# Designing a nanobody against ThiS

The surface this nanobody covers on ThiS, a bacterial thiamine biosynthesis protein, runs from a short helix across neighbouring loops to two strands, and mixes hydrophobic side chains with polar groups. All outcomes here are predictions drawn from modelled complexes, and neither structures nor binding are measured.

Target sequence: MISVRINGEQKTIEQSNVAELIEALGYAPDKVAVECNMVILGRNLWSGTTLRDGDILEIIGFVGGG

Starting nanobody: EVQLVESGGGLVQAGGSLRLSCAASGFTGRVVLTTWYRQAPGKEREWVAAIDEDGDIIYADSVKGRFTISRDNSKNTVYLQMNSLKPEDTAVYYCNVQELGDGGDQNPYWGQGTQVTVSS

The predicted pose of the binder on its target:
Amino acid sequence: MISVRINGEQKTIEQSNVAELIEALGYAPDKVAVECNMVILGRNLWSGTTLRDGDILEIIGFVGGG
Amino acid sequence: EVQLVESGGGLVQAGGSLRLSCAASGFTGRVVLTTWYRQAPGKEREWVAAIDEDGDIIYADSVKGRFTISRDNSKNTVYLQMNSLKPEDTAVYYCNVQELGDGGDQNPYWGQGTQVTVSS
């Protein structure tokens, strides 16, 4: 269990990487982008990106910008 | 050797336009994301717009409707068209490229930045 900030809200999560988190939150992977700790992550990088306690994430919709 | 060169910055009056270019060369892996960031004096760097390898685009809320990101693959160049510029857009603008290498390595690259100054 780790604590991360997602879209401005603190959450406790069980997932270990960005891909697992996006799936668990129910987002369609091809409809969102992810910013982790001020850096935009491409979709192909999500499974290789380990989530750590204190990470700050913004999940951003592609569809109409938001 | 990998190079990212930003250009097109300058001084412009509020309401004006500039077009930034990020010319890329030397990549051996797959470029999966190109992002424009900006950093104003005394502030943290922030993302502005990004385009992925599939052509999907995002904009920060502060620039939606004013900025347009595009890519010309024949020139290995990503553009940022900035219209209706405001003094708050004043910053050094950086391009960032994320490369996925043959071994699965994730490699970020940064340009040196180009200054944009918007006078009121």

Numbering is sequential along each chain, without an antibody numbering scheme. At the start, the binder's CDR1 lies against target residues I40, L41, G42 and L45. CDR2 reaches R43, N44 and a hydrophobic patch of A33, I40, I60 and F62, while CDR3 meets L45. Each step makes one mutation in the incumbent, the best design so far.

## Step 1: V32S

Suppose V32S is introduced. What happens to binding?

Result: Predicted binding decreases, so the starting design remains the incumbent. Binder V32, in CDR1, packs against the target's L45. The serine variant cannot be placed confidently, so its contacts are unknown, but a small polar side chain is probably a poor partner for leucine.

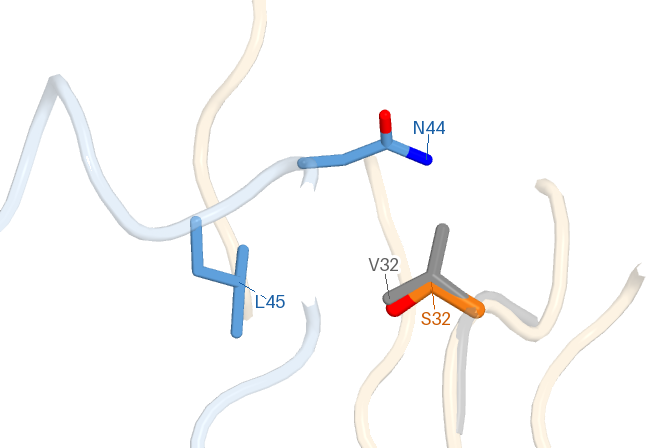
V32S laid onto the earlier design's pose near target N44 and L45, with the old side chain gray, the new one orange and target residues blue. These views use one predicted model apiece and draw its polar contacts as dashes; the text counts only contacts that most of the models share.

## Step 2: D54Y

Is D54Y likely to be harmful to binding?

Result: No, it is predicted to help, and it joins the incumbent. In CDR2, the binder's D54 forms a salt bridge with target R43. Tyrosine instead packs against R43 and hydrogen bonds to neighbouring N44. An aromatic ring can lie along an arginine, and engaging both helix residues plausibly outweighs an exposed charge pair.

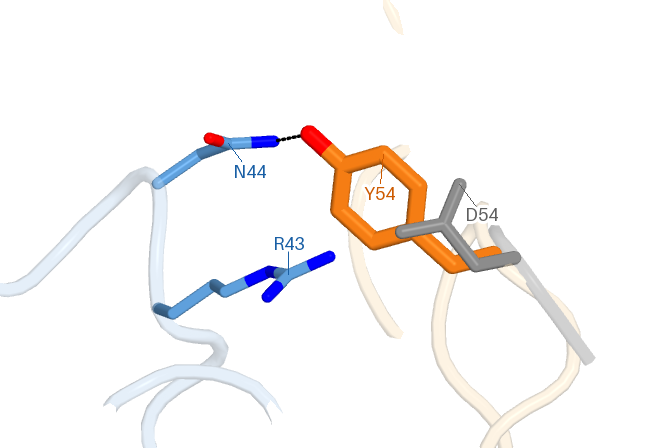
D54Y beside target R43 and N44.

## Step 3: D56M

Could D56M weaken the interaction with the target?

Result: Unlikely; predicted binding stays similar, and D56 is kept. Aspartate and methionine both rest against target F62 at this CDR2 position. Elsewhere, binder D52 gains a salt bridge with target R43, and binder Q98 a hydrogen bond to the target's G42 backbone, yet these bring no clear benefit.

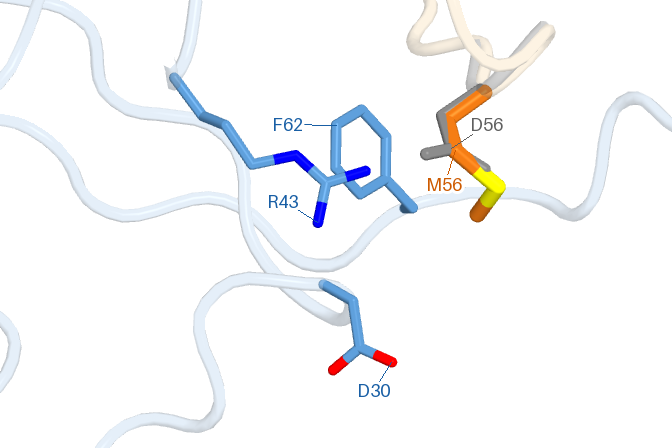
D56M with target D30, R43 and F62.

## Step 4: Q106L

If the binder carried Q106L, would its binding get stronger?

Result: No, it is predicted to weaken greatly, and Q106 stays. This CDR3 glutamine packs against target L45 and G48 and hydrogen bonds to the backbone of both. With leucine, no reliable binding arrangement emerges. Leucine's side chain cannot form hydrogen bonds, which suggests that this site needs more than hydrophobic bulk.

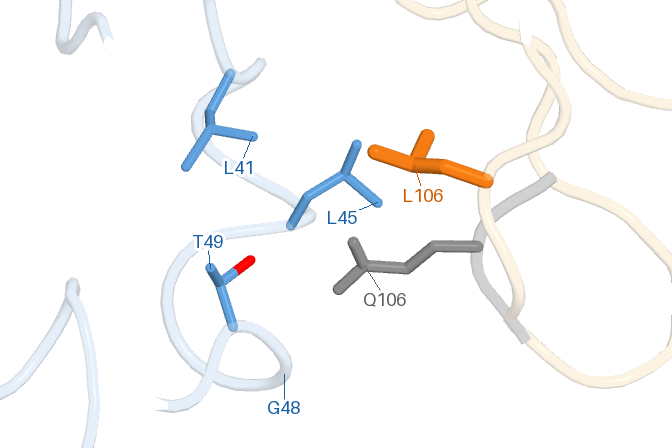
Q106L with target L41, L45, G48 and T49.

## Step 5: L100S

Is L100S an upgrade over the incumbent?

Result: No, it is a predicted downgrade and is dropped. Binder L100, in CDR3, lies against target L45, whereas the serine variant's placement is uncertain. As in step 1, trading a hydrophobic neighbour of L45 for serine probably leaves that leucine less well covered.

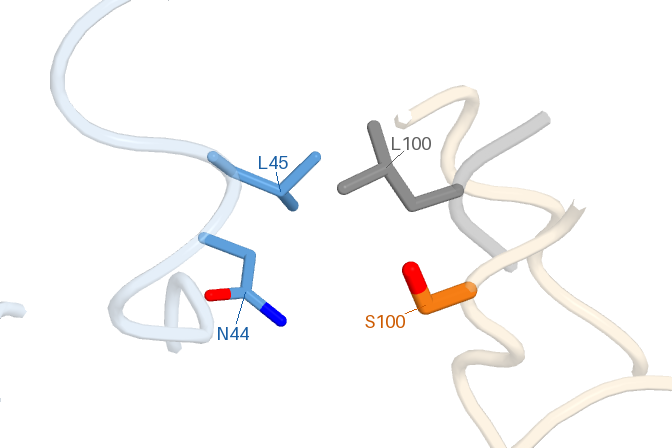
L100S near target N44 and L45.

## Step 6: Y59F

What happens to binding when Y59F is introduced?

Result: Predicted binding stays put, and the incumbent keeps Y59. This CDR2 tyrosine touches target V63, while phenylalanine, lacking the hydroxyl, makes no lasting contact. The V63 contact therefore seems to contribute little.

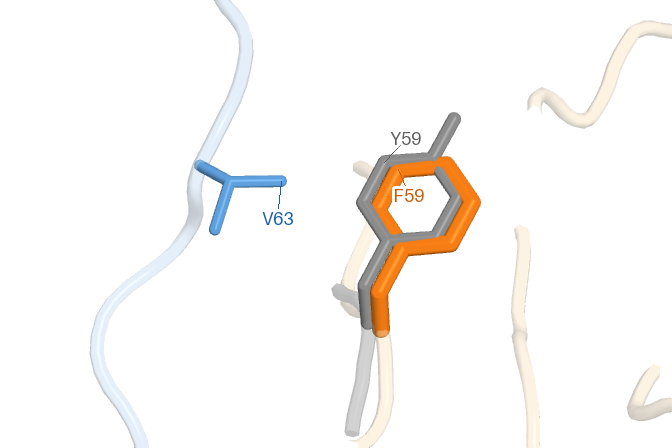
Y59F near target V63.

## Step 7: Y54K

Is Y54K likely to harm binding?

Result: Yes, the predicted harm is large, so Y54 stays. The binder's tyrosine packs against target R43 and hydrogen bonds to N44; the lysine variant has no dependable pose. Lysine gives up the ring and brings a positive charge near arginine. Repulsion could explain why both tyrosine and the original aspartate appear better suited here.

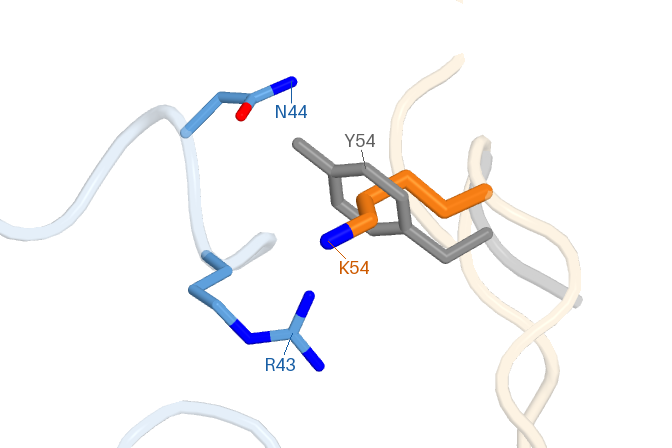
Y54K beside target R43 and N44.

## Step 8: I58M

Could I58M weaken the interaction?

Result: Yes, it is predicted to weaken it sharply, and I58 is retained. This CDR2 isoleucine nestles among target A33, I40, I60 and F62. Methionine is also hydrophobic, yet the variant cannot be positioned with confidence. Its longer, flexible, unbranched chain may fit the patch poorly.

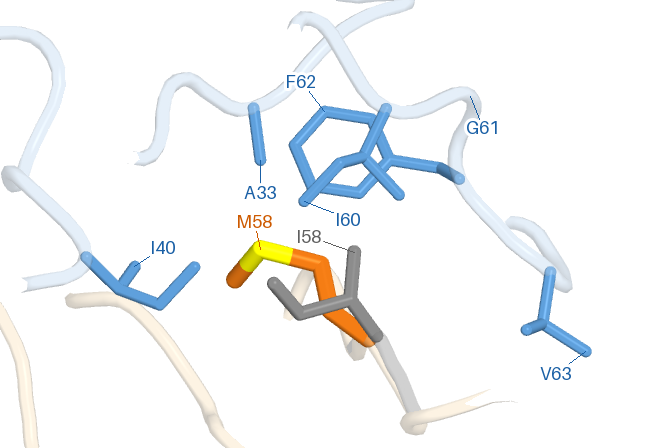
I58M with target A33, I40, I60, G61, F62 and V63.

## Step 9: I58F

Would binding get stronger if the binder carried I58F?

Result: No, it is expected to become much weaker, and the incumbent stands. A bulky, flat ring replaces the isoleucine that fits against target A33, I40, I60 and F62, and the resulting pose is unreliable. Together with step 8, this suggests that the patch selects for a compact, branched shape.

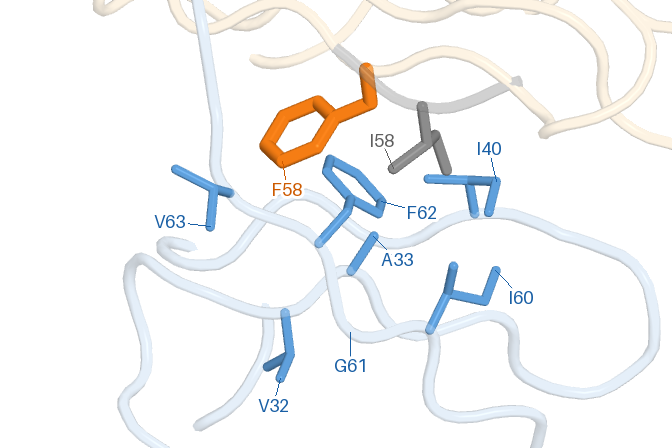
I58F with target V32, A33, I40, I60, G61, F62 and V63.

## Step 10: L33I

Is L33I an upgrade over the incumbent?

Result: Yes, it is a predicted upgrade, and the incumbent becomes L33I/D54Y. In CDR1, binder L33 touches target I40, L41 and G42, while isoleucine touches only G42. Meanwhile, binder V32 gains contact with target G42, and binder Q98 packs against target L41 and hydrogen bonds to the G42 backbone. Moving the side chain's branch closer to the backbone may let these neighbours settle against the target loop.

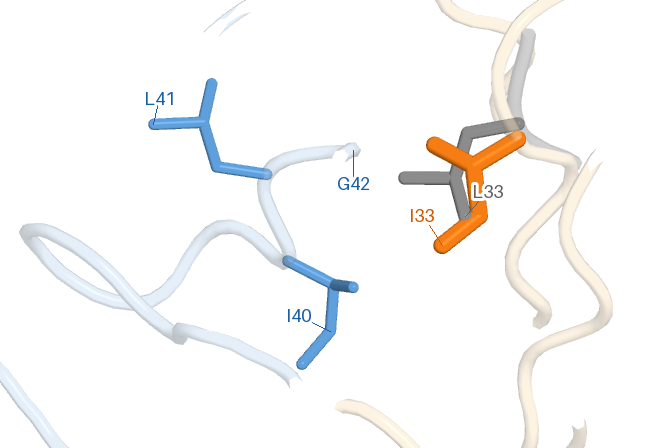
L33I beside target I40, L41 and G42.

## Step 11: D56M

Suppose D56M is introduced into this new incumbent. What happens to binding?

Result: Predicted binding again stays put, and D56 remains. Either side chain packs against target F62. This time binder Q106 loses its hydrogen bonds to target T49 and the G48 backbone, with no evident overall cost.

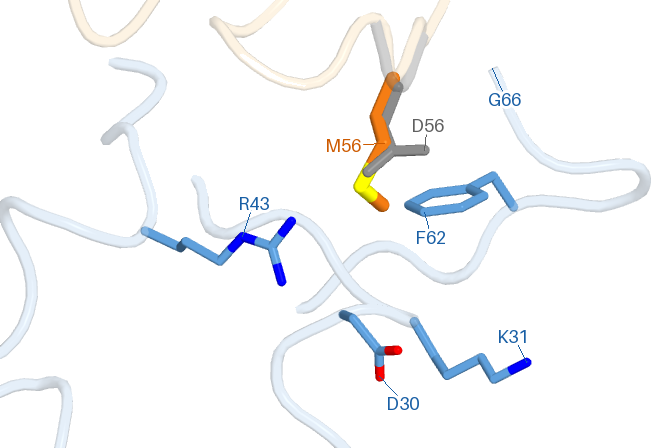
D56M with target D30, K31, R43, F62 and G66.

## Step 12: D56S

Is D56S likely to be harmful to binding?

Result: No, it is predicted to be neutral and is not adopted. Serine preserves the contact with target F62. Since acidic, hydrophobic and small polar side chains fare alike, binder position 56 seems to depend little on charge or size.

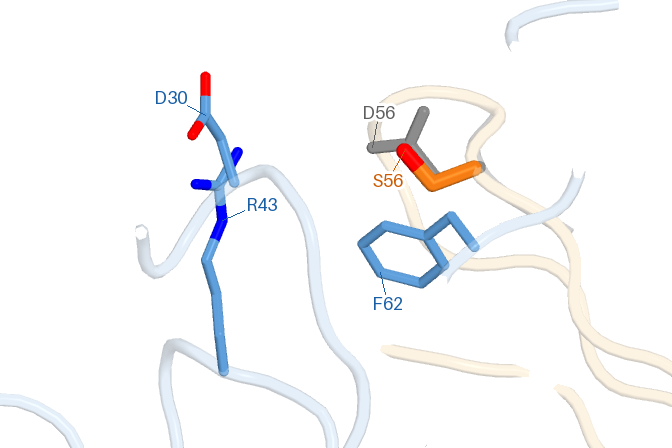
D56S with target D30, R43 and F62.

## Step 13: P108S

Could P108S weaken the interaction with the target?

Result: Unlikely; it is predicted to strengthen it, making L33I/D54Y/P108S the incumbent. Neither proline nor serine holds a contact with the target from this CDR3 position. Binder Q98 even loses its packing against target L41, and binder Q106 its hydrogen bond to the target's G48 backbone. The contacts do not explain the gain, though removing proline might let the loop adopt a more suitable shape.

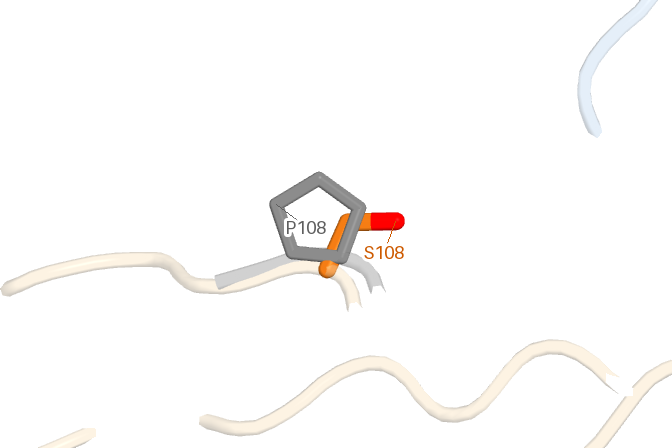
P108S, with no target residue close enough to be drawn.

## Step 14: D102P

If the binder carried D102P, would its binding get stronger?

Result: No, predicted binding stays about the same, so D102 is kept. Neither residue engages the target consistently. This part of CDR3 appears to tolerate both a lost charge and a stiffer backbone.

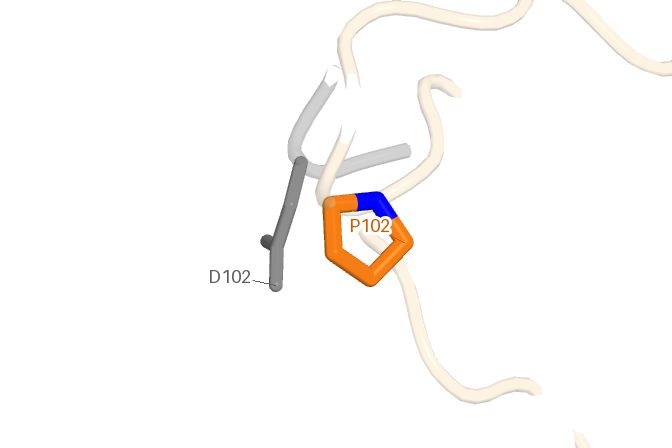
D102P, with no target residue near enough to show.

## Step 15: R30S

Is R30S an upgrade over the incumbent?

Result: No, it is predicted to be a sideways move and is left out. The binder's R30, in CDR1, only grazes target N44, and serine makes no persistent contact. Binder Q106 also loses its hydrogen bond to target T49. Neither interaction seems essential.

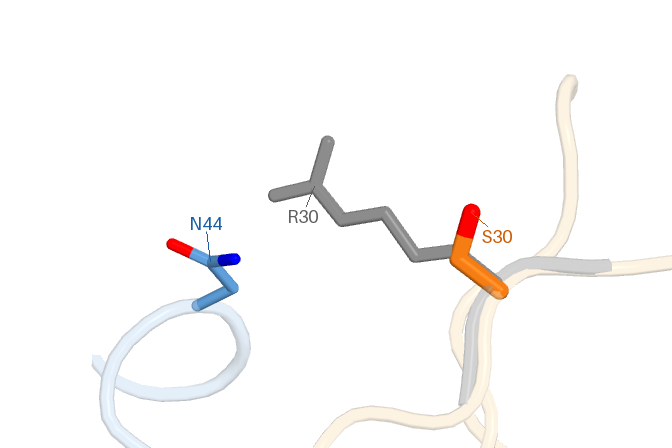
R30S near target N44.

## Step 16: E53H

What happens to binding with E53H?

Result: Predicted binding decreases, and E53 stays. This CDR2 glutamate hydrogen bonds to target N44, whereas histidine forms no stable contact. Histidine can make hydrogen bonds in principle, but its ring probably lacks the reach or orientation that the carboxylate has here.

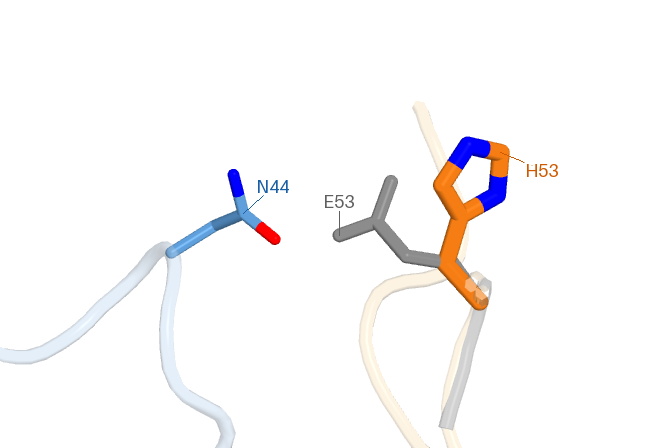
E53H near target N44.

## Step 17: G55H

Is G55H likely to harm binding?

Result: No, it is expected to be neutral, and the incumbent keeps G55. Although this position directly follows binder Y54 in CDR2, neither glycine nor histidine maintains contact with the target. The added ring presumably finds room outside the interface.

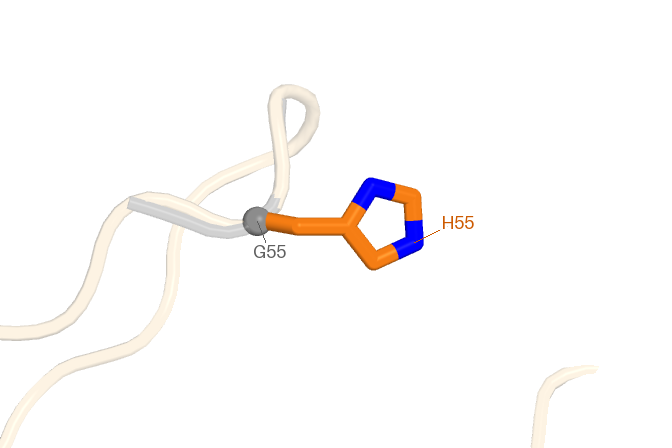
G55H, with no target residue in drawing range.

## Step 18: Q98M

Could Q98M weaken the interaction?

Result: Yes, it is predicted to weaken it, so Q98 is retained. In CDR3, this glutamine hydrogen bonds to the backbone of target I40 and G42 and packs against L45. Methionine keeps only the packing, and binder Y37 also loses contact with target V39. Because the two side chains are similar in size, the missing amide is the likely cause.

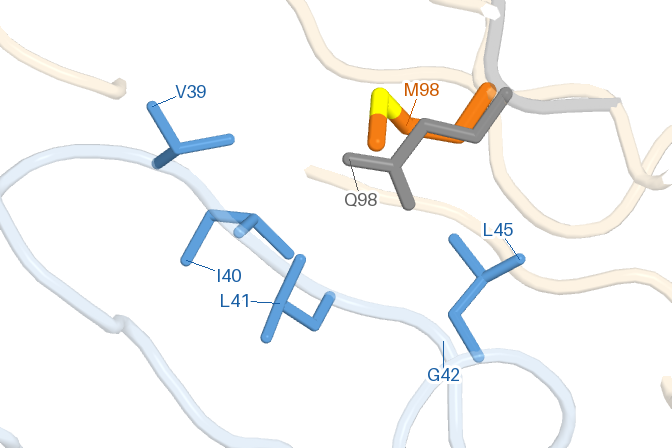
Q98M with target V39, I40, L41, G42 and L45.

## The best design

The best design carries L33I/D54Y/P108S. It is predicted to bind far better than the starting nanobody, and its interface is modelled with confidence.

Final sequence: EVQLVESGGGLVQAGGSLRLSCAASGFTGRVVITTWYRQAPGKEREWVAAIDEYGDIIYADSVKGRFTISRDNSKNTVYLQMNSLKPEDTAVYYCNVQELGDGGDQNSYWGQGTQVTVSS

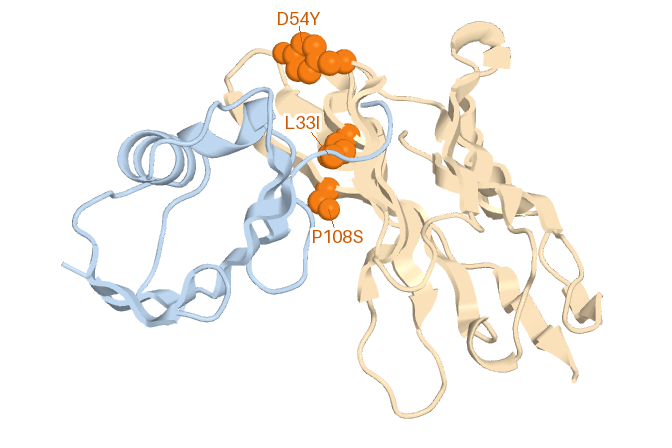
The whole final complex, with the target pale blue, the binder pale orange and side chains that differ from the start as orange spheres.

## What ThiS wants from a binder

The predictions favor hydrophobic side chains fitted closely to the target. Binder I58 suits the patch of A33, I40, I60 and F62, where methionine and phenylalanine both do much worse. Binder V32 and L100 cover target L45, and serine is best avoided at either position. Beside target G42, isoleucine is preferred to leucine at binder position 33.

They also favor well-placed hydrogen bonding groups. Binder Q98 and Q106 bond to the target backbone around L45, and hydrophobic replacements lower predicted binding, especially at 106. Facing target R43 and N44, the binder does best with glutamate at 53 and tyrosine at 54; histidine at 53 and especially lysine at 54 are disfavored.

In the binder's framework, Y37 hydrogen bonds to the target's I40 backbone, while W47 bonds to target E35 and packs against I40 and I60. Binder T35 also touches target I40. These three are never mutated here, so their importance is untested.

Binder positions 30, 55, 56, 59 and 102 tolerate the changes tried without a predicted gain. Serine is favored over proline at 108 despite having no lasting target contact, so positions outside the interface also deserve attention.